# Designing a minibinder for a PadR transcription regulator

The target is the transcription regulator PadR N-terminal domain-containing protein from Bacillota, possibly one domain of it: MDNLQKQFKKGVLDLLVLDLLNHGDAYGYEIISQLDKASDGYYLMKEGSLYPVLYRLEDKNLIQNYRQASEADRAVPRKYYKITEDGIQQLALMKAEWQQFYQITNHVLKG

The starting design is an 85-residue minibinder: GKKVKKLFKKIVKIMEKDFTGEKDKGLVIIAKAFAGAQTNFAIRLVANFLIYVLEERLKKEPDKKDKKMIKELKKLLKEIDKEDQ

Folding the sequences together gives this model.
């Protein structure tokens, strides 16, 4: 049970983080905050859960980082993440396959 | 990647061959629809769904082919984890 739920979230969190960055660059805490708000807490991530996702997406060249001062704290530069061209293409594939999975699974469940 | 895609296609072939009962039709339909899946994301979605359904029905009725298929699907998920690091 816990392992299956964990496996499901692994794939979905990658998609959700990538889609979030497709709408605008963000640093880690913004990603956590925005995902929590958008899902009413369902996808609440701790920093320990977020950074493995970011490392994986970076390793595949789907996102990249840079440092910049935020408006909230101009004294301390933050590590921002942005989606790459490869990330946009991967996101489009993932969304298409998610829609296909949703549609056929619902069809099978409805009979 | 390439190894995950090959492993999943093998699983689909096993399901087409051995999962021929009425209770299996929906599972085979979903697996076949994703035999050509382009992403590990999609393969993971299908694998997790299949494991969920098979584990739920094993709670009600033992079935050795279901148990063996769950093992194969879990091996596939481990391979996806290796590729995704």
């Amino acid at each position: 049970m816990d392992n299956l739920q964990k496996q499901f979230k692994k794939g979905v969190l990658d998609l959700l983080v990538l889609d979030l960055l497709n709408h605008g660059d963000a640093y880690g805490y913004e990603i956590i905050s925005q995902l929590d708000k958008a899902s009413d807490g369902y996808y609440l991530m701790k920093e320990g859960s977020l950074y493995p996702v970011l490392y994986r997406l970076e390793d595949k060249n789907l996102i990249q980082n840079y440092r910049q001062a935020s408006e909230a704290d101009r004294a301390v530069p933050r590590k921002y993440y942005k989606i790459t061209e490869d990330g946009i293409q991967q996101l489009a594939l993932m969304k298409a396959e998610w829609q296909q999975f949703y549609q056929i699974t619902n069809h099978v469940l409805k009979g | 990647g390439k190894k995950v895609k090959k492993l999943f296609k093998k699983i689909v072939k096993i399901m087409e061959k051995d999962f021929t009962g009425e209770k299996d039709k929906g599972l085979v339909i979903i697996a076949k629809a994703f035999a050509g899946a382009q992403t590990n994301f999609a393969i993971r979605l299908v694998a997790n769904f299949l494991i969920y359904v098979l584990e739920e029905r094993l709670k009600k009725e033992p079935d050795k082919k279901d148990k063996k298929m769950i093992k194969e699907l879990k091996k596939l998920l481990k391979e996806i984890d290796k590729e995704d690091q």

The site is mostly helical. Target L4, L15, M94, W98, F101, I104 and V108 offer hydrophobic surface, bordered by polar Q7, K10, R56, K60 and E97. The binder meets them with helices 2, 3 and 4 and the loop between helices 2 and 3.

Every structure and binding outcome here is a computational prediction, not a measurement. Mutations are always in the binder, and each variant is compared with the parent sequence, the best design so far.

## Helix 4 and the hydrophobic face

Does D81Q reduce the binder's affinity for the target?

Result: Yes, it is predicted to. On helix 4, D81 forms a salt bridge with target K10, whereas neutral glutamine finds no steady partner. Binder R44 also stops packing on K10, suggesting that the acid helps hold this lysine in place.

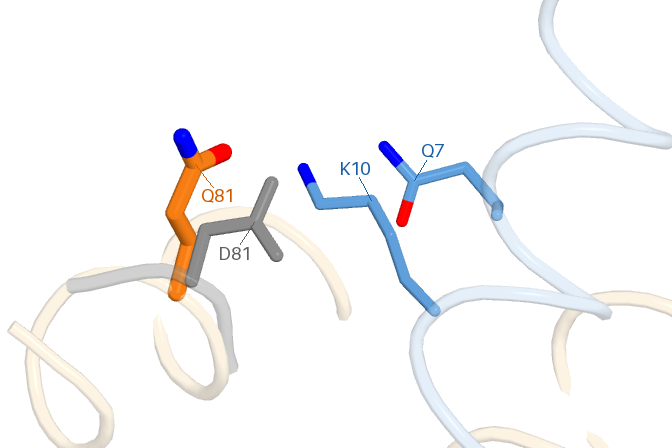
D81Q near target Q7 and K10, with the old side chain gray, the new one orange and target residues blue. Dashes in these pictures mark polar contacts in a single prediction; a bond that most other predictions lack is treated as absent in the text.

Would you expect L45S, E55R and D84E together to help the binder engage the target?

Result: No, they should hinder it severely, and no reliable pose emerges. In the parent, L45 on helix 3 packs against target W98 and F101, D84 on helix 4 pairs with target K60, and E55 has no steady contact. Small, polar serine would cover the aromatic rings poorly, but no mutation is isolated.

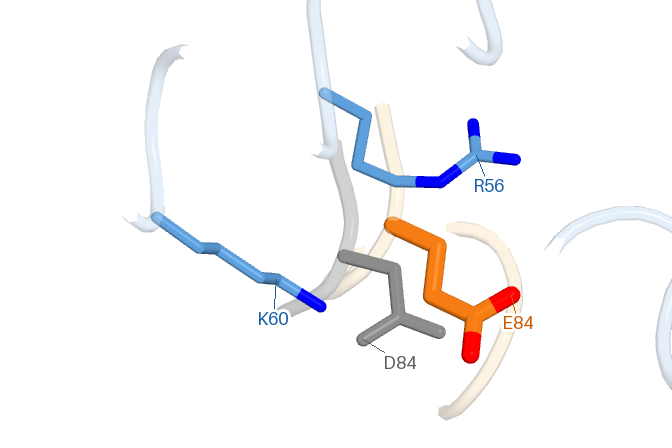
D84E beside target R56 and K60.

How would you rate F34Y, T39L and L45I as a change to binding?

Result: Very harmful, most likely, with the binder's placement left uncertain. F34 on helix 2 normally rests on target Q100 and F101, and loop residue T39 hydrogen-bonds to target E97. Leucine lacks threonine's hydroxyl, while the other mutations add a hydroxyl at 34 and alter the branching at 45. Any could contribute.

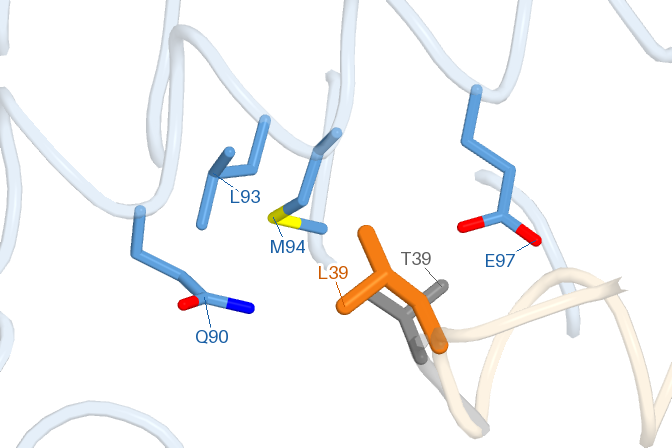
T39L among target Q90, L93, M94 and E97.

Do I30F, A37K and E55K reduce affinity?

Result: Yes, sharply, by prediction, and the complex cannot be modelled with confidence. I30 on helix 2 packs against target T105 and V108, where phenylalanine may be too bulky. A37 only grazes target E97 and E55 has no steady partner, though their added positive charge could also matter.

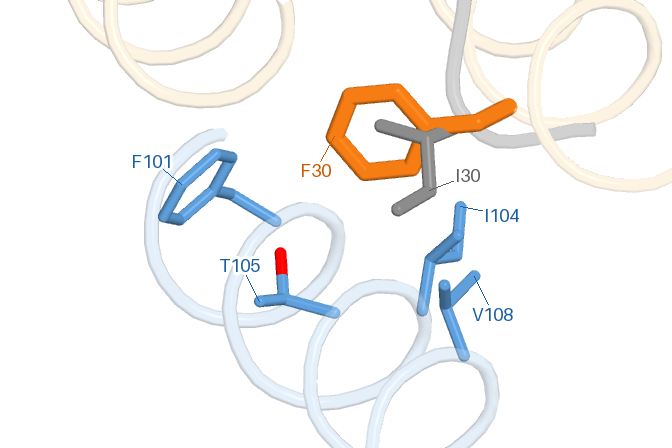
I30F with target F101, I104, T105 and V108.

## The loop and helix 3

Would you expect A37H to help engagement?

Result: No, predicted engagement is about the same. Histidine gives up alanine's faint touch on target E97. In the same loop, Q38 loses a backbone hydrogen bond to E97 while T39 gains packing on target L93, changes that may offset each other.

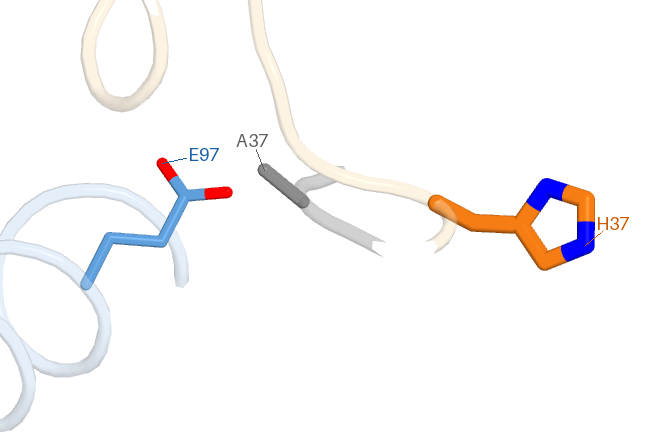
A37H near target E97.

How would you rate F41K, F49I and K59E?

Result: Most likely very harmful, with no dependable binding mode. Binder F41 fills a pocket of target G11, L15, M94 and W98, and F49 covers target F101 and T105, while K59 has no steady contact. Burying a lysine charge and shrinking F49 are both plausible causes.

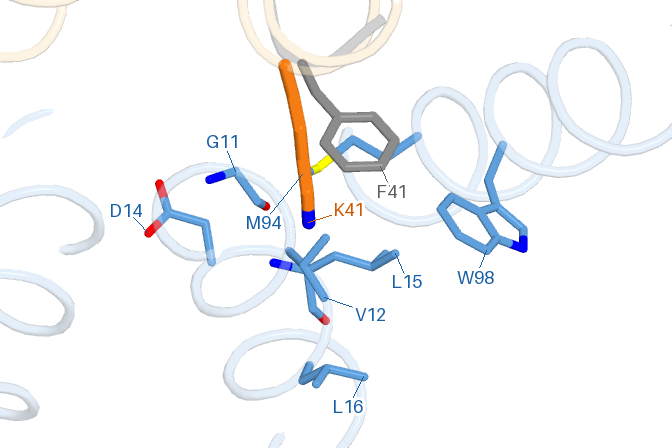
F41K, laid onto the parent's pose, among target G11, V12, D14, L15, L16, M94 and W98.

Do A42M, R44K and I51V reduce affinity?

Result: Yes, a large drop is predicted, and the pose becomes uncertain. On helix 3, A42 lies against target E97, perhaps leaving little room for methionine. R44 hydrogen-bonds to target Q7 and packs on K10, and I51 has no steady partner. This variant cannot apportion the loss.

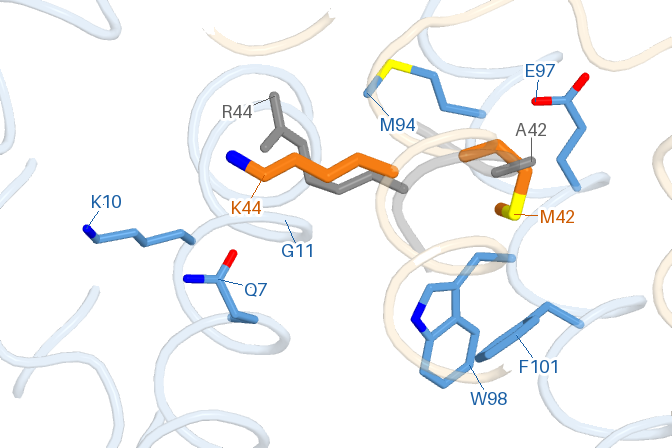
A42M and R44K with target Q7, K10, G11, M94, E97, W98 and F101.

Would you expect E56S to help engagement?

Result: No, engagement seems unaffected in the model. E56 on helix 3 merely brushes target M1 and serine makes no steady contact, so there is apparently little to lose.

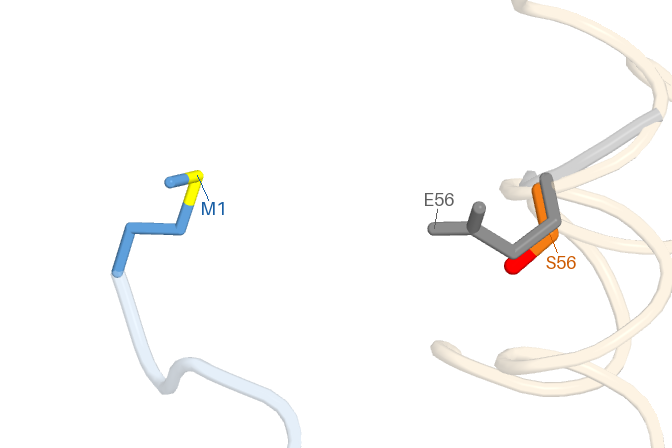
E56S near target M1.

## Around target Q7, K10 and G11

How would you rate R44K alone?

Result: Harmful, most likely, and again without a trustworthy pose. Lysine keeps the charge, so arginine's value probably lies in its reach and its broad guanidinium group, which bonds to target Q7 while the side chain lies along K10. The loss is smaller than with A42M and I51V added.

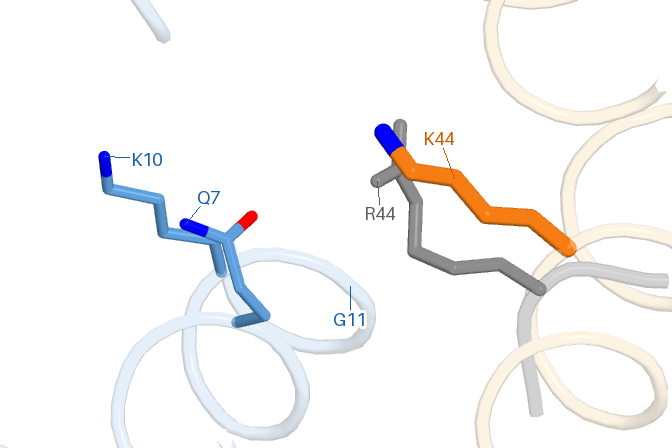
R44K beside target Q7, K10 and G11.

Do F41L, I51V and E55L reduce affinity?

Result: No, predicted affinity stays about level. L41 keeps target G11, L15 and M94, trading W98 for V12, while positions 51 and 55 still lack steady contacts. Binder T39 gains packing on target L93 and M94, and D84 a backbone hydrogen bond to target R56. The pocket seems not to require an aromatic ring.

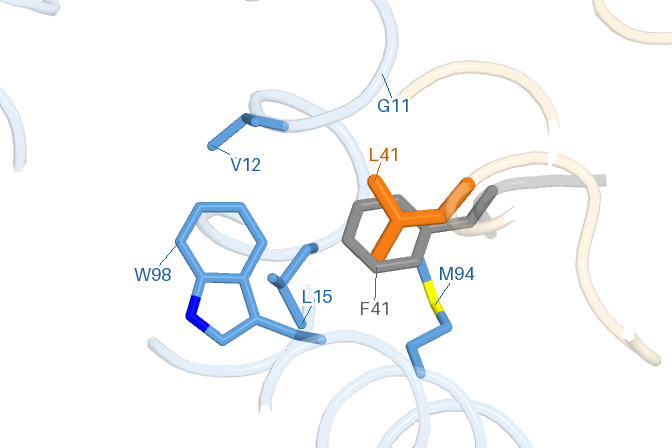
F41L among target G11, V12, L15, M94 and W98.

Would you expect A42G, R44Q and E83D to help engagement?

Result: No, they should hinder it. G42 replaces packing on target E97 with a backbone hydrogen bond. Q44 bonds to the backbone of target Q7 but no longer packs on K10, and D83 loses a slight touch on target K60. Binder F34 and T39 gain some packing, evidently not enough. Losing arginine may matter again, though glycine can also destabilize a helix.

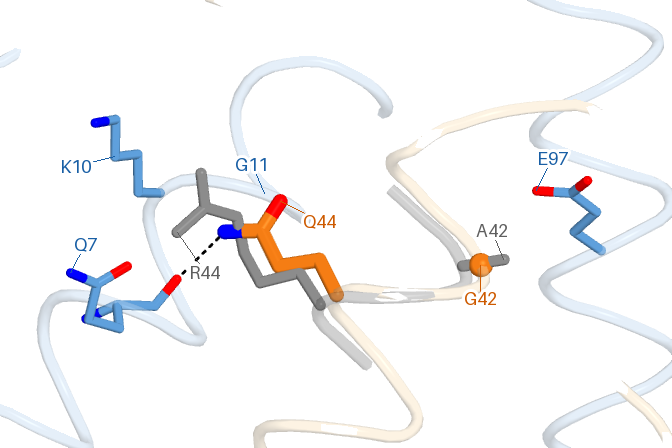
R44Q and A42G with target Q7, K10, G11 and E97.

## The flanks of the site and the central pocket

How would you rate V53R?

Result: Beneficial, most likely, and it enters the parent sequence. On helix 3, valine has no steady contact, whereas the longer arginine just reaches target V108 and L109. Binder F49 gains packing on L109, and I29 loses it on target I104. With so light a direct contact, the benefit may come from a small shift in seating.

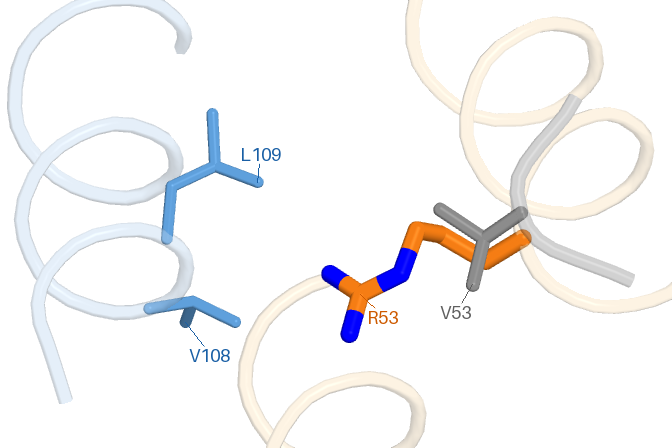
V53R near target V108 and L109.

Does D81S reduce affinity?

Result: Yes, it is expected to. Serine only grazes target Q7 and K10, and the salt bridge disappears. Since glutamine also fares worse here, the negative charge is probably what counts.

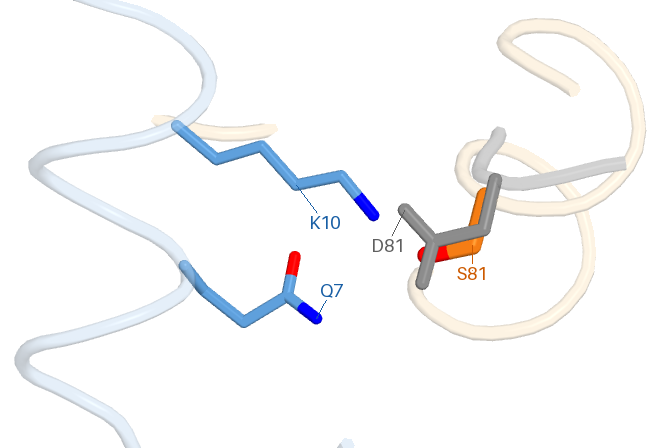
D81S near target Q7 and K10.

Would you expect N48V to help engagement?

Result: Yes, it should, and it is carried forward. In the current parent, N48 packs on target L4, while valine packs on both L4 and Q7. Binder K74 also gains target M1, and R44 is no longer close to the like charge of target K10. A compact nonpolar side chain plausibly suits this leucine better than an amide.

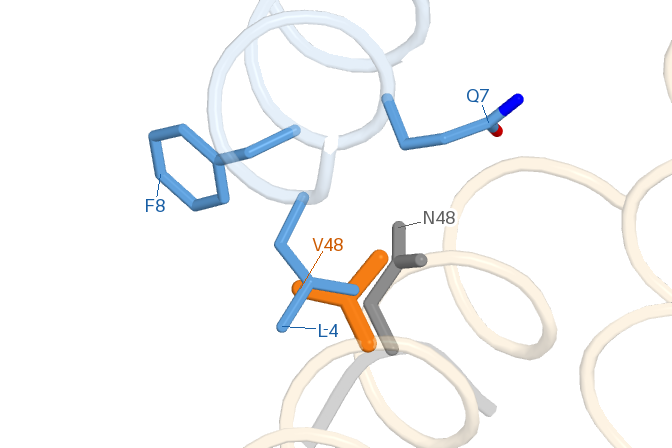
N48V with target L4, Q7 and F8.

How would you rate I51T?

Result: Neutral, most likely, so the parent is kept. I51 now packs on target L4, and threonine, also branched, does the same. Binder I30 gains target T105, but K74 loses M1 and R44 again approaches K10. This edge position appears to tolerate some polarity.

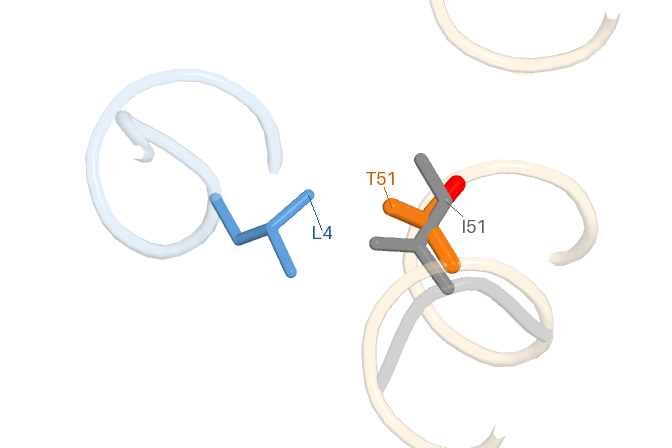
I51T beside target L4.

Does I29D reduce affinity?

Result: No, it is predicted to change little, and the parent stands. By now I29 on helix 2 only skims target I104 and V108. Aspartate makes no steady contact, while neighboring I30 picks up I104, perhaps compensating.

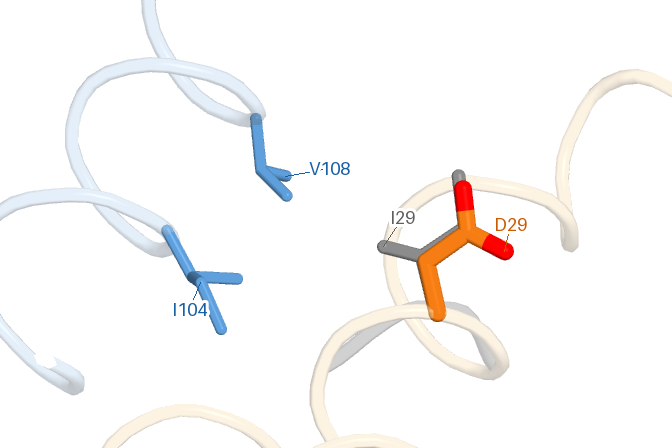
I29D near target I104 and V108.

Would you expect K9R, I29E and F41M to help engagement?

Result: Yes, they should, and all three are kept. E29, longer than aspartate, packs on target I104 and hydrogen-bonds to H107. Flexible M41 retains target G11, L15, M94 and W98, exchanging V12 for E97. Binder I30 moves from target V108 onto F101, I104 and T105. Position 9, on helix 1, has no steady contact before or after. No single mutation can take the credit.

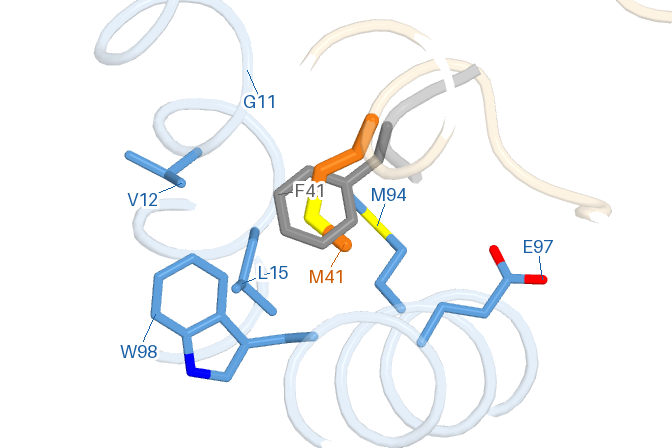
F41M among target G11, V12, L15, M94, E97 and W98.

## The interface as a whole

The best design carries K9R, I29E, F41M, N48V and V53R. It is predicted to bind far better than the start, with a confidently modelled interface.

Final sequence: GKKVKKLFRKIVKIMEKDFTGEKDKGLVEIAKAFAGAQTNMAIRLVAVFLIYRLEERLKKEPDKKDKKMIKELKKLLKEIDKEDQ

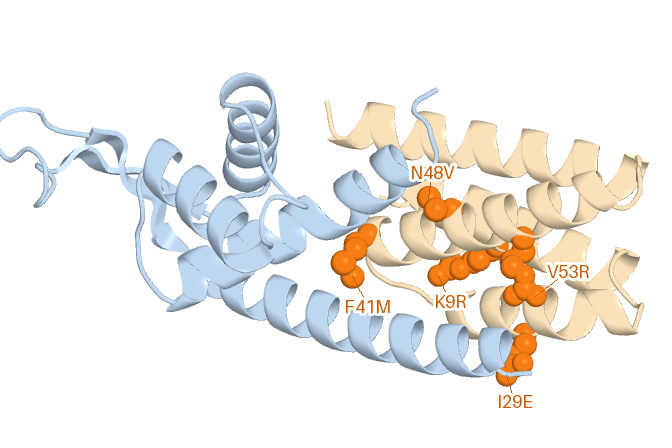
The final complex, with the target pale blue, the binder pale orange and side chains that differ from the start as orange spheres.

The predictions favor a hydrophobic center: methionine, phenylalanine or leucine at binder position 41 in the pocket by target L15 and M94, with binder I30, F34, L45, V46 and F49 around target F101. Small A42 and the hydroxyl of T39 meet target E97, though neither is tested alone.

Single mutations give the clearest guidance. They favor aspartate at binder position 81 for target K10, arginine at 44 for target Q7, valine at 48 against target L4, and arginine at 53 near target V108 and L109. Glutamate at 29 offers a bond to target H107, while binder positions 37, 51 and 56 tolerate the changes tried there.

The predictions argue against neutralizing D81 or replacing R44, even with lysine. Less certainly, since the evidence comes from combined mutations, they discourage charge at 41, a small polar residue at 45, and extra bulk at 30 or 42.